# Side-chain replacements in a minibinder against proliferating cell nuclear antigen

The target was proliferating cell nuclear antigen from Megamimivirinae.

Target sequence: MYADNFLELVIAQKYIGIMKDLMSAICYHSSHCKIIFTNDSDNKLSIDLMTLNSNKEILHSIKIQDIEVKYFKCDLSKVQIIVDSTILGNRFRNIRINDPIVMYMSESKDKLYVYNLDDNNNIY

Starting binder sequence: MRYLPKIFSLEGLLLKADFRREGDKYILILAFKTEDGKYVYLYLEYNEDGILTKFKIIDEDGVLEEEFDVNKPVKITFNGKKFIISPKSESDFN

This is the structural model for those sequences.
């Protein structure tokens, strides 16, 4: 049946190339990534990433500030998740740089999905 | 003027990444330990459209060691052994 999204956000196209480069640099030698999304009151998003080795120790701590979001849905202004780094890196590897992305997570909180949005807002 | 070669690679370990907005630009700085044990910063500058335009290597004392202008679409990767800048493929575009 249909999943209810706990977290849903749309990130403008101009950030996507940079995010792909960042994910390609940090995800493939760590086991997990801790991600904190913070939505500021003026529609700006901050993303904090911390990659973890197999011992859950922080390898990298990265702050991405002042991202323009087209959409942010969550009951909380600050959301923390932990995801598999290889899966996250692979999802960003498949993204095309010419279109914005949607990132979302269902209420089960087991996966972070990343897809492009075309001009008709269809995921691909 | 010195342009980035088609493929750039550097053996070593990525230690830390820092990303921030600087006016109309976006800066990614990677702390990196080369295979021969030197510490450097890999400085990546993106324009307001998110396109990489400049790559620098800066030593631990802040002295510029290398500087490249980027005139072609490229991507970066780190595979656990090498930092690589290489051409974007057709699959990177829709």
């Amino acid at each position: 049946m249909y999943a209810d999204n706990f977290l849903e956000l749309v990130i403008a196209q101009k950030y996507i190339g940079i995010m792909k480069d960042l994910m390609s640099a940090i995800c493939y030698h760590s086991s997990h990534c801790k991600i904190i999304f913070t939505n500021d009151s003026d529609n700006k998003l901050s993303i904090d990433l911390m990659t973890l080795n197999s011992n859950k120790e922080i390898l990298h701590s990265i702050k991405i500030q002042d991202i323009e979001v087209k959409y942010f849905k969550c009951d909380l202004s600050k959301v923390q998740i932990i995801v598999d780094s290889t899966i996250l890196g692979n999802r960003f590897r498949n993204i095309r740089i010419n279109d914005p992305i949607v990132m979302y997570m269902s209420e089960s909180k087991d996966k972070l999905y990343v897809y492009n949005l075309d001009d008709n807002n269809n995921i691909y | 003027m010195r342009y980035l070669p088609k493929i750039f690679s550097l053996e070593g370990l990525l230690l830390k990444a820092d990303f921030r907005r600087e006016g109309d630009k976006y800066i990614l700085i990677l702390a990196f330990k080369t295979e021969d044990g030197k510490y450097v910063y890999l400085y990546l500058e993106y324009n307001e459209d998110g396109i990489l335009t400049k790559f620098k290597i800066i030593d631990e004392d802040g002295v510029l060691e290398e500087e490249f202008d980027v005139n072609k679409p490229v991507k970066i990767t780190f595979n656990g052994k090498k930092f690589i800048i290489s051409p974007k493929s057709e699959s990177d575009f829709n």

All structures and binding effects described here were predicted by computation, and none was measured.

## Trial 1: Leu15→Tyr

Under Leu15→Tyr, the interface was predicted to become much weaker than that of the starting design, the first parent. Leu15, on the binder's first strand, had only grazed target Leu59 and His60. With tyrosine there, the binder could not be placed reliably, perhaps because the ring was too bulky for the site. The replacement was dropped.

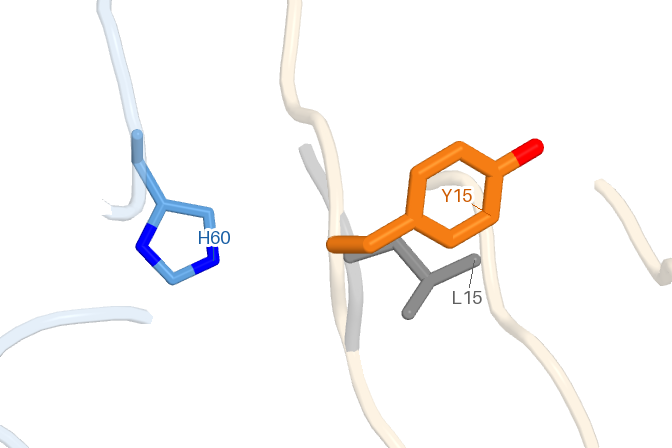
Leu15→Tyr laid onto the parent's pose near target His60, with the old side chain in gray, the new one in orange and the target residue in blue. Only one of the repeated predictions is pictured each time, with dashes for its possible hydrogen bonds; the discussion ignores those that don't recur across predictions.

## Trial 2: Ile85→Leu

Carrying Ile85→Leu, the modelled complex appeared more stable than the parent. Neither side chain, on the binder's seventh strand, kept a lasting contact with the target. Elsewhere, binder Leu28 settled against target Leu22, binder Lys33 formed a salt bridge with target Glu57, and binder Phe93 gained a backbone hydrogen bond to target Asn98, while binder Phe78 left target Ala25. The benefit was presumably indirect, with the shifted methyl branch altering packing within the binder. This design became the parent.

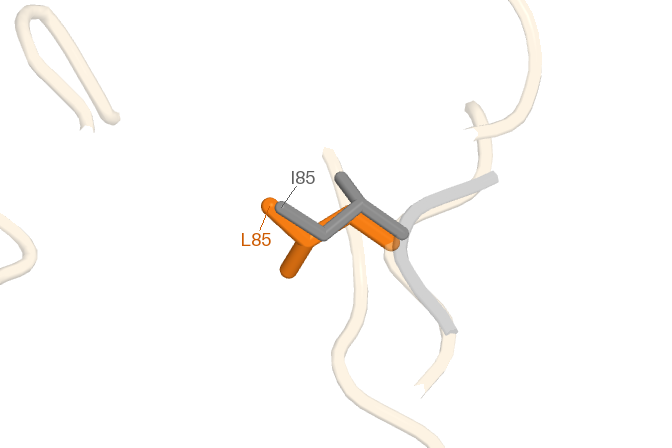
Ile85→Leu with the old binder laid onto the new pose and no target residue near enough to draw.

## Trial 3: Lys88→Arg

Lys88→Arg amounted to a large upgrade to predicted binding. In the binder's C-terminal loop, Lys88 had merely brushed target Ile97. Arginine rested against target Gly17 and Ile97, hydrogen-bonded to the Gly17 backbone and formed a salt bridge with target Asp21. Its flat guanidinium group carries several hydrogen-bond donors, which probably let it engage both backbone and carboxylate on the target helix.

Nearby, binder Asp92 gained packing against target Ile97 and a salt bridge with target Lys20, and binder Asn94 met target Arg96. Two contacts from trial 2, those of binder Leu28 and Phe93, were lost. The design with Ile85→Leu + Lys88→Arg became the parent.

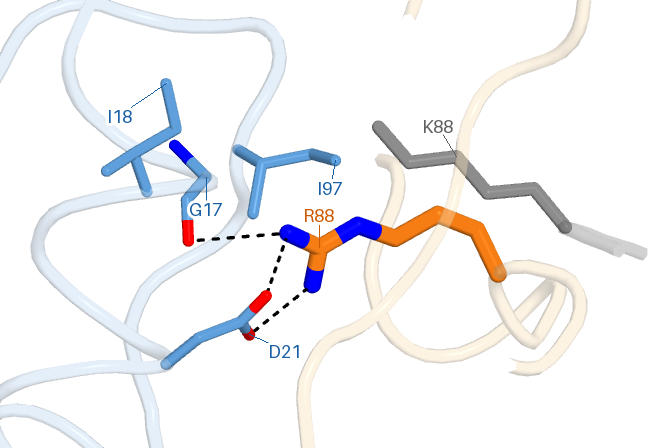
Lys88→Arg with target Gly17, Ile18, Asp21 and Ile97.

## Trial 4: Arg88→Asn

Arg88→Asn in the binder was expected to lower affinity sharply. The parent's arginine had linked target Gly17, Asp21 and Ile97, whereas the variant gave no dependable binding arrangement. Asparagine is neutral and short, so it could not supply the salt bridge and probably could not span the gap. Arg88 stayed.

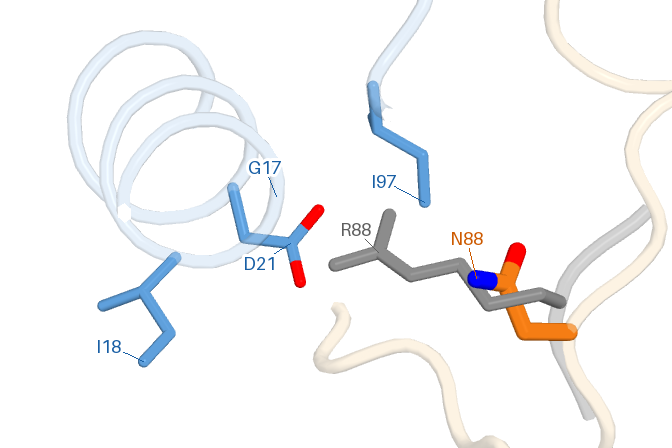
Arg88→Asn laid onto the parent's pose, with target Gly17, Ile18, Asp21 and Ile97.

## Trial 5: Tyr46→Met

Under Tyr46→Met, the computed interface became much weaker than the parent's. On the binder's third strand, both side chains lay against target Ile18, and binder Ile76 now joined in. However, hydrogen bonds from binder Tyr26 to target Lys14 and from binder Asp92 to target Ile97 disappeared, as did the packing of binder Asn94 against target Arg96. Hydrophobic contact with Ile18 was apparently only part of the tyrosine's contribution, and Tyr46 was kept.

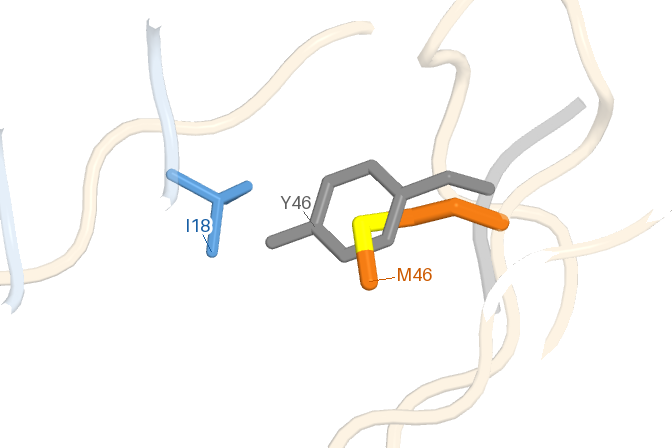
Tyr46→Met beside target Ile18.

## Trial 6: Leu14→Tyr

Carrying Leu14→Tyr, the predicted complex appeared far less stable than the parent. Leu14, on the binder's first strand, had leaned on target Leu59 and paired with its backbone. Tyrosine made its contacts with target His60 instead. Binder Leu15 likewise switched backbone partners from target His60 to Ser61, and binder Lys16 lost touch with His60. The ring seemed to push the paired strands out of their earlier alignment, and the parent was retained.

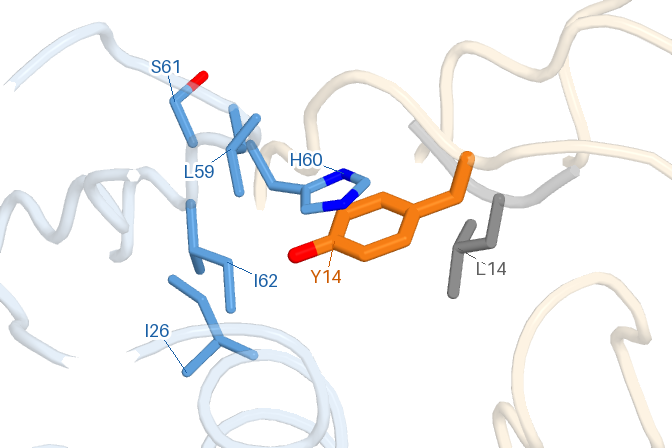
Leu14→Tyr with target Ile26, Leu59, His60, Ser61 and Ile62.

## Trial 7: Arg88→His

Arg88→His counted as a large downgrade to predicted binding. Arginine's contacts with target Gly17, Asp21 and Ile97 gave way to a model too uncertain to interpret. Histidine is planar and can donate hydrogen bonds, but it is shorter and mostly uncharged at neutral pH, which suggested again that reach and charge mattered in this loop. The replacement was discarded.

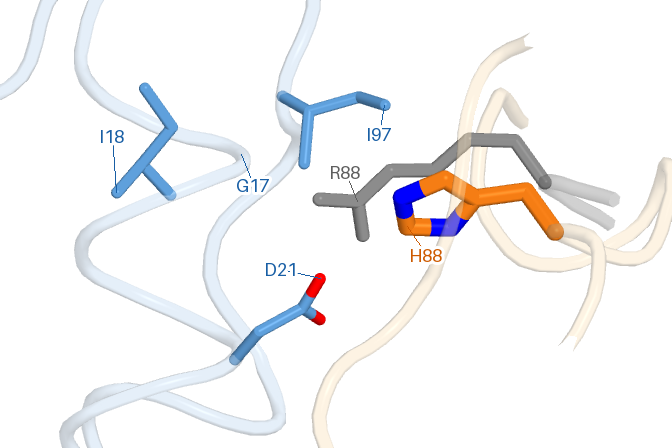
Arg88→His with target Gly17, Ile18, Asp21 and Ile97.

## Trial 8: Leu15→Trp

Leu15→Trp in the binder was expected to reduce affinity greatly. In the current parent, Leu15 lay against target Glu57 and made backbone hydrogen bonds with target His60. Tryptophan paired with the backbone of target Ser61 instead. Binder Leu28 took the place of binder Ala17 against target Leu22, and binder Asp92 lost its salt bridge to target Lys20 and its packing against target Ile97. Like tyrosine, this ring appeared to fit poorly along the paired strands, and Leu15 stayed.

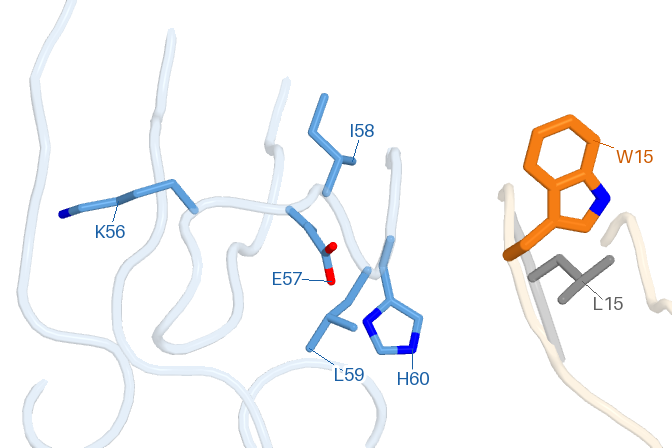
Leu15→Trp with target Lys56, Glu57, Ile58, Leu59 and His60.

## Trial 9: Asp18→Pro

Under Asp18→Pro, the interface was predicted to weaken severely. Asp18, on the binder's first strand, had hydrogen-bonded to target Gln65, and the variant had no trustworthy placement. Proline lacks both a polar side chain and a backbone amide hydrogen, and its ring tends to distort strands. Either the lost bond or a bent strand could have been responsible. The parent was unchanged.

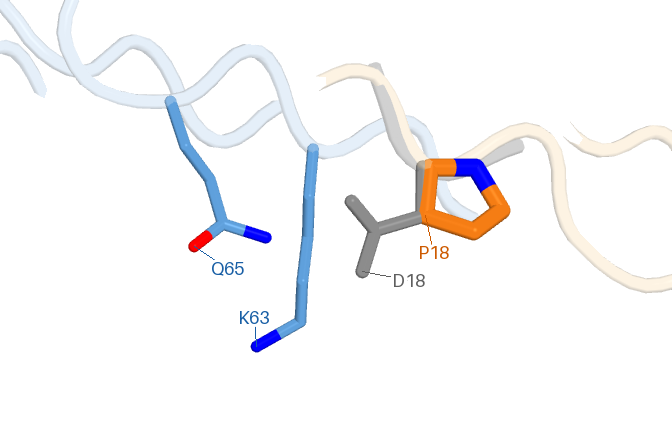
Asp18→Pro laid onto the parent's pose, with target Lys63 and Gln65.

## Trial 10: Arg88→Val

Carrying Arg88→Val, the modelled complex appeared much less stable than the parent. No convincing binding geometry emerged. Valine's short, nonpolar side chain could reproduce neither arginine's hydrogen bond to target Gly17 nor its salt bridge with target Asp21, consistent with a need for a long, charged donor. Arg88 was carried forward.

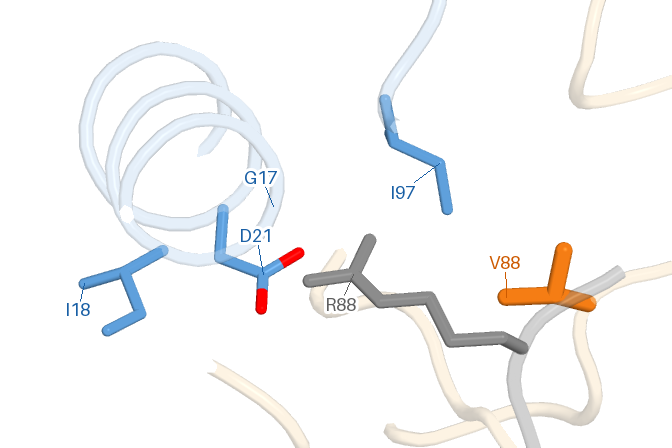
Arg88→Val with target Gly17, Ile18, Asp21 and Ile97.

## Trial 11: Leu15→Phe

Leu15→Phe was a major downgrade to computed binding. Phenylalanine traded leucine's contacts with target Glu57 and His60 for backbone pairing with target Ser61. Binder Leu14 moved from target Leu59 to His60, and binder Lys16 came off His60, although binder Phe78 regained target Ala25. All three aromatic replacements at position 15 had now fared badly, pointing to ring bulk as the likely cause. The parent was kept.

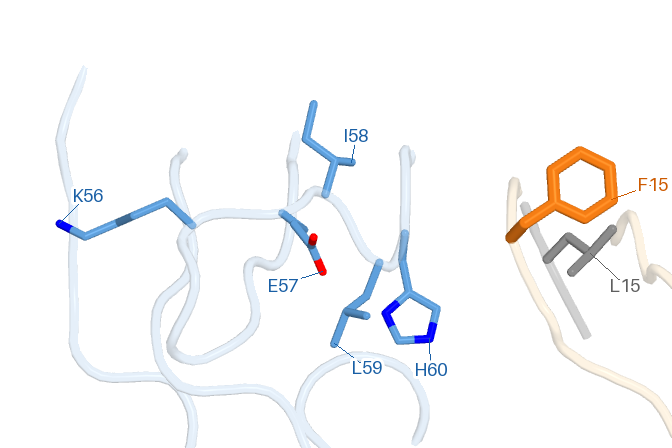
Leu15→Phe with target Lys56, Glu57, Ile58, Leu59 and His60.

## Trial 12: Asn94→Asp

Asn94→Asp in the binder was expected to lower affinity. Asn94, the binder's last residue, had nestled against target Arg96 and Tyr124, with hydrogen bonds to target Asn98, Asp99 and Tyr124. Aspartate held no persistent contact. It has nearly the same shape but exchanges the amide donor for a negative charge, which target Asp99 may have repelled. Asn94 remained.

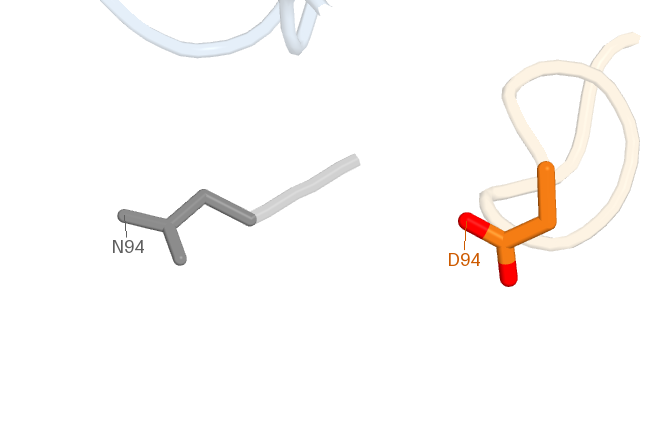
Asn94→Asp with the old binder laid onto the new pose and no target residue close enough to show.

## Trial 13: Arg2→Lys

Under Arg2→Lys, the predicted interface became neither appreciably stronger nor weaker. In the binder's N-terminal loop, neither residue engaged the target consistently, and the positive charge was conserved. Binder Arg21 came near the similarly charged target Lys44 at no evident cost. The replacement was not adopted.

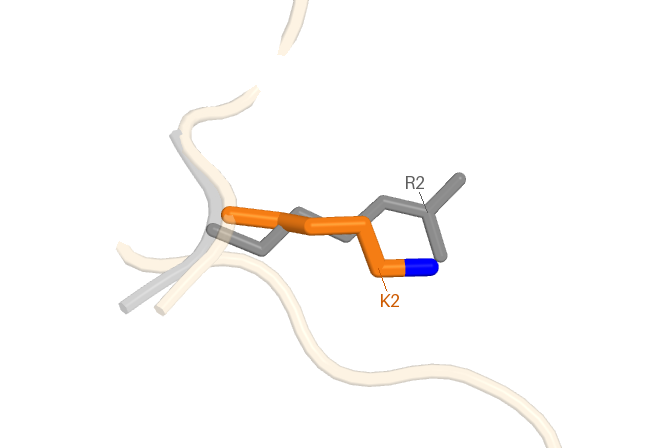
Arg2→Lys with no target residue within drawing range.

## Trial 14: Asp92→Asn

Carrying Asp92→Asn, the computed complex appeared far less stable than the parent. In the binder's C-terminal loop, Asp92 had formed a salt bridge with target Lys20 and held target Ile97 through packing and a backbone hydrogen bond. Asparagine only skimmed target Arg96. Binder Asn94 also lost contacts with target Arg96, Asn98 and Asp99, though binder Arg21 gained backbone pairing with target Gln65. The negative charge probably anchored the end of the loop, and Asp92 was retained.

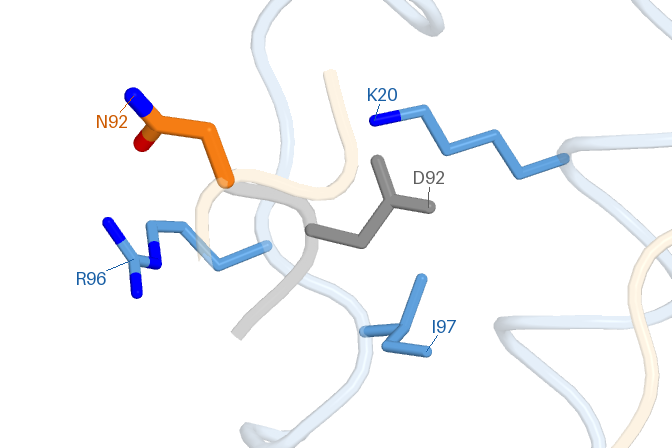
Asp92→Asn with target Lys20, Arg96 and Ile97.

## Trial 15: Phe19→Leu

Phe19→Leu came out as roughly neutral for predicted binding. On the binder's first strand, leucine preserved the backbone hydrogen bonds with target Lys63 and Gln65 and the packing against target Ile18 and Ile64. It gave up the ring's contacts with target Tyr15 and Ile67, which therefore seemed dispensable. The parent kept Phe19.

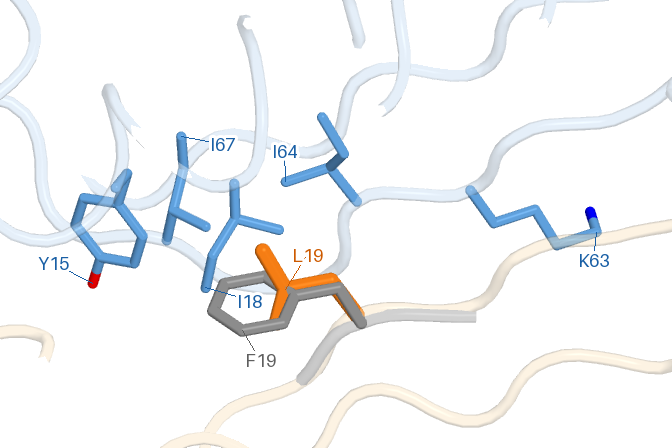
Phe19→Leu with target Tyr15, Ile18, Lys63, Ile64 and Ile67.

## Trial 16: Tyr46→Phe

Tyr46→Phe in the binder was expected to lower affinity steeply. The ring still met target Ile18, but binder Lys16 left target His60, binder Tyr26 lost its hydrogen bond to target Lys14, and binder Asp92 lost its salt bridge with target Lys20. Together with the methionine result, this implicated the hydroxyl. Tyr46 had hydrogen-bonded to target Asp21 in the starting design but not in the current parent, so its direct contacts did not explain the loss. Tyr46 stayed.

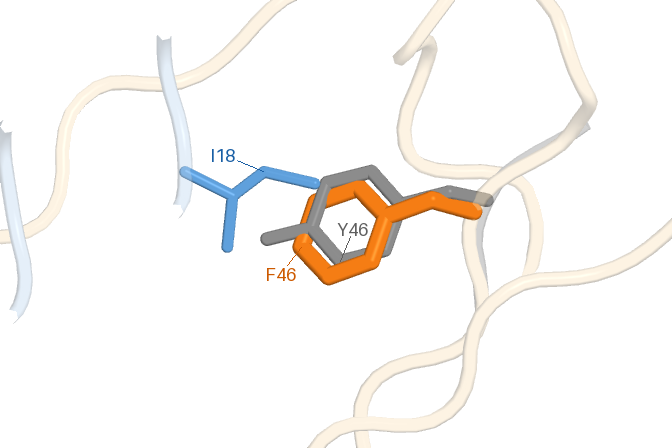
Tyr46→Phe beside target Ile18.

## Trial 17: Leu14→Met

Under Leu14→Met, the modelled interface became much weaker than the parent's. Methionine lost leucine's packing and backbone pairing with target Leu59, making only a backbone hydrogen bond to target His60. As with tyrosine here, binder Leu15 shifted to target Ser61 and binder Lys16 left target His60. New contacts from binder Leu28 to target Leu22 and binder Asn79 to target Tyr28 did not compensate. Since a flexible chain and a ring gave similar shifts, leucine's compact, branched shape probably helped align the strands. The replacement was dropped.

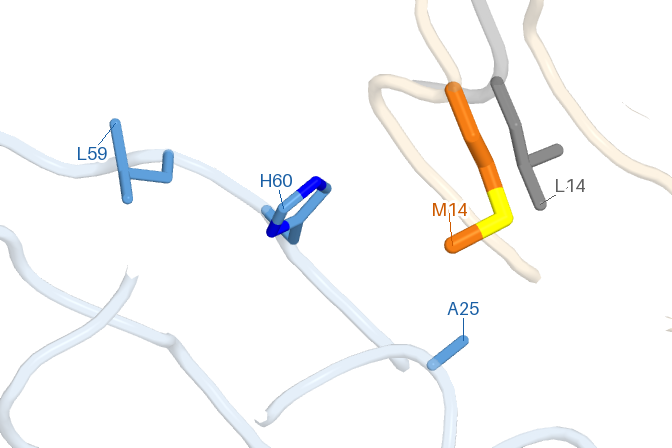
Leu14→Met with target Ala25, Leu59 and His60.

## The resulting design

The best design carried Ile85→Leu + Lys88→Arg and was predicted to bind far better than the starting binder, with a confidently modelled interface.

Final binder sequence: MRYLPKIFSLEGLLLKADFRREGDKYILILAFKTEDGKYVYLYLEYNEDGILTKFKIIDEDGVLEEEFDVNKPVKITFNGKKFILSPRSESDFN

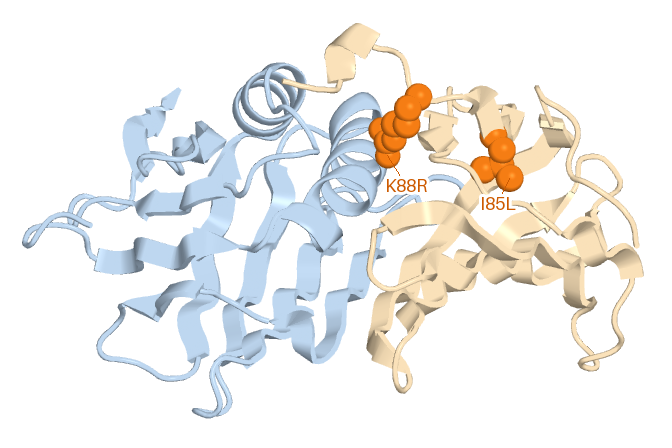
The whole final complex, with the target in pale blue, the binder in pale orange and the side chains of Ile85→Leu + Lys88→Arg as orange spheres.

## What this target wants from a binder

The predictions favored a binder strand paired backbone to backbone with the target from Leu59 to Gln65. Leucine was preferred at binder positions 14 and 15, while position 19 accepted either phenylalanine or leucine against target Ile18 and Ile64. Binder position 46, also against Ile18, favored tyrosine, and leucine at position 85 helped without steady target contact.

In the binder's C-terminal loop, the predictions favored closely matched polar groups: arginine at 88 for target Gly17 and Asp21, aspartate at 92 for target Lys20, and asparagine at 94 for target Asp99 and Tyr124.

They disfavored aromatic rings at binder position 15, tyrosine or methionine at 14, proline at 18, loss of the hydroxyl at 46, lysine or shorter side chains at 88, a neutral amide at 92 and an acidic side chain at 94. Even conservative replacements were costly in the models when they removed a charge or donor matched to the target.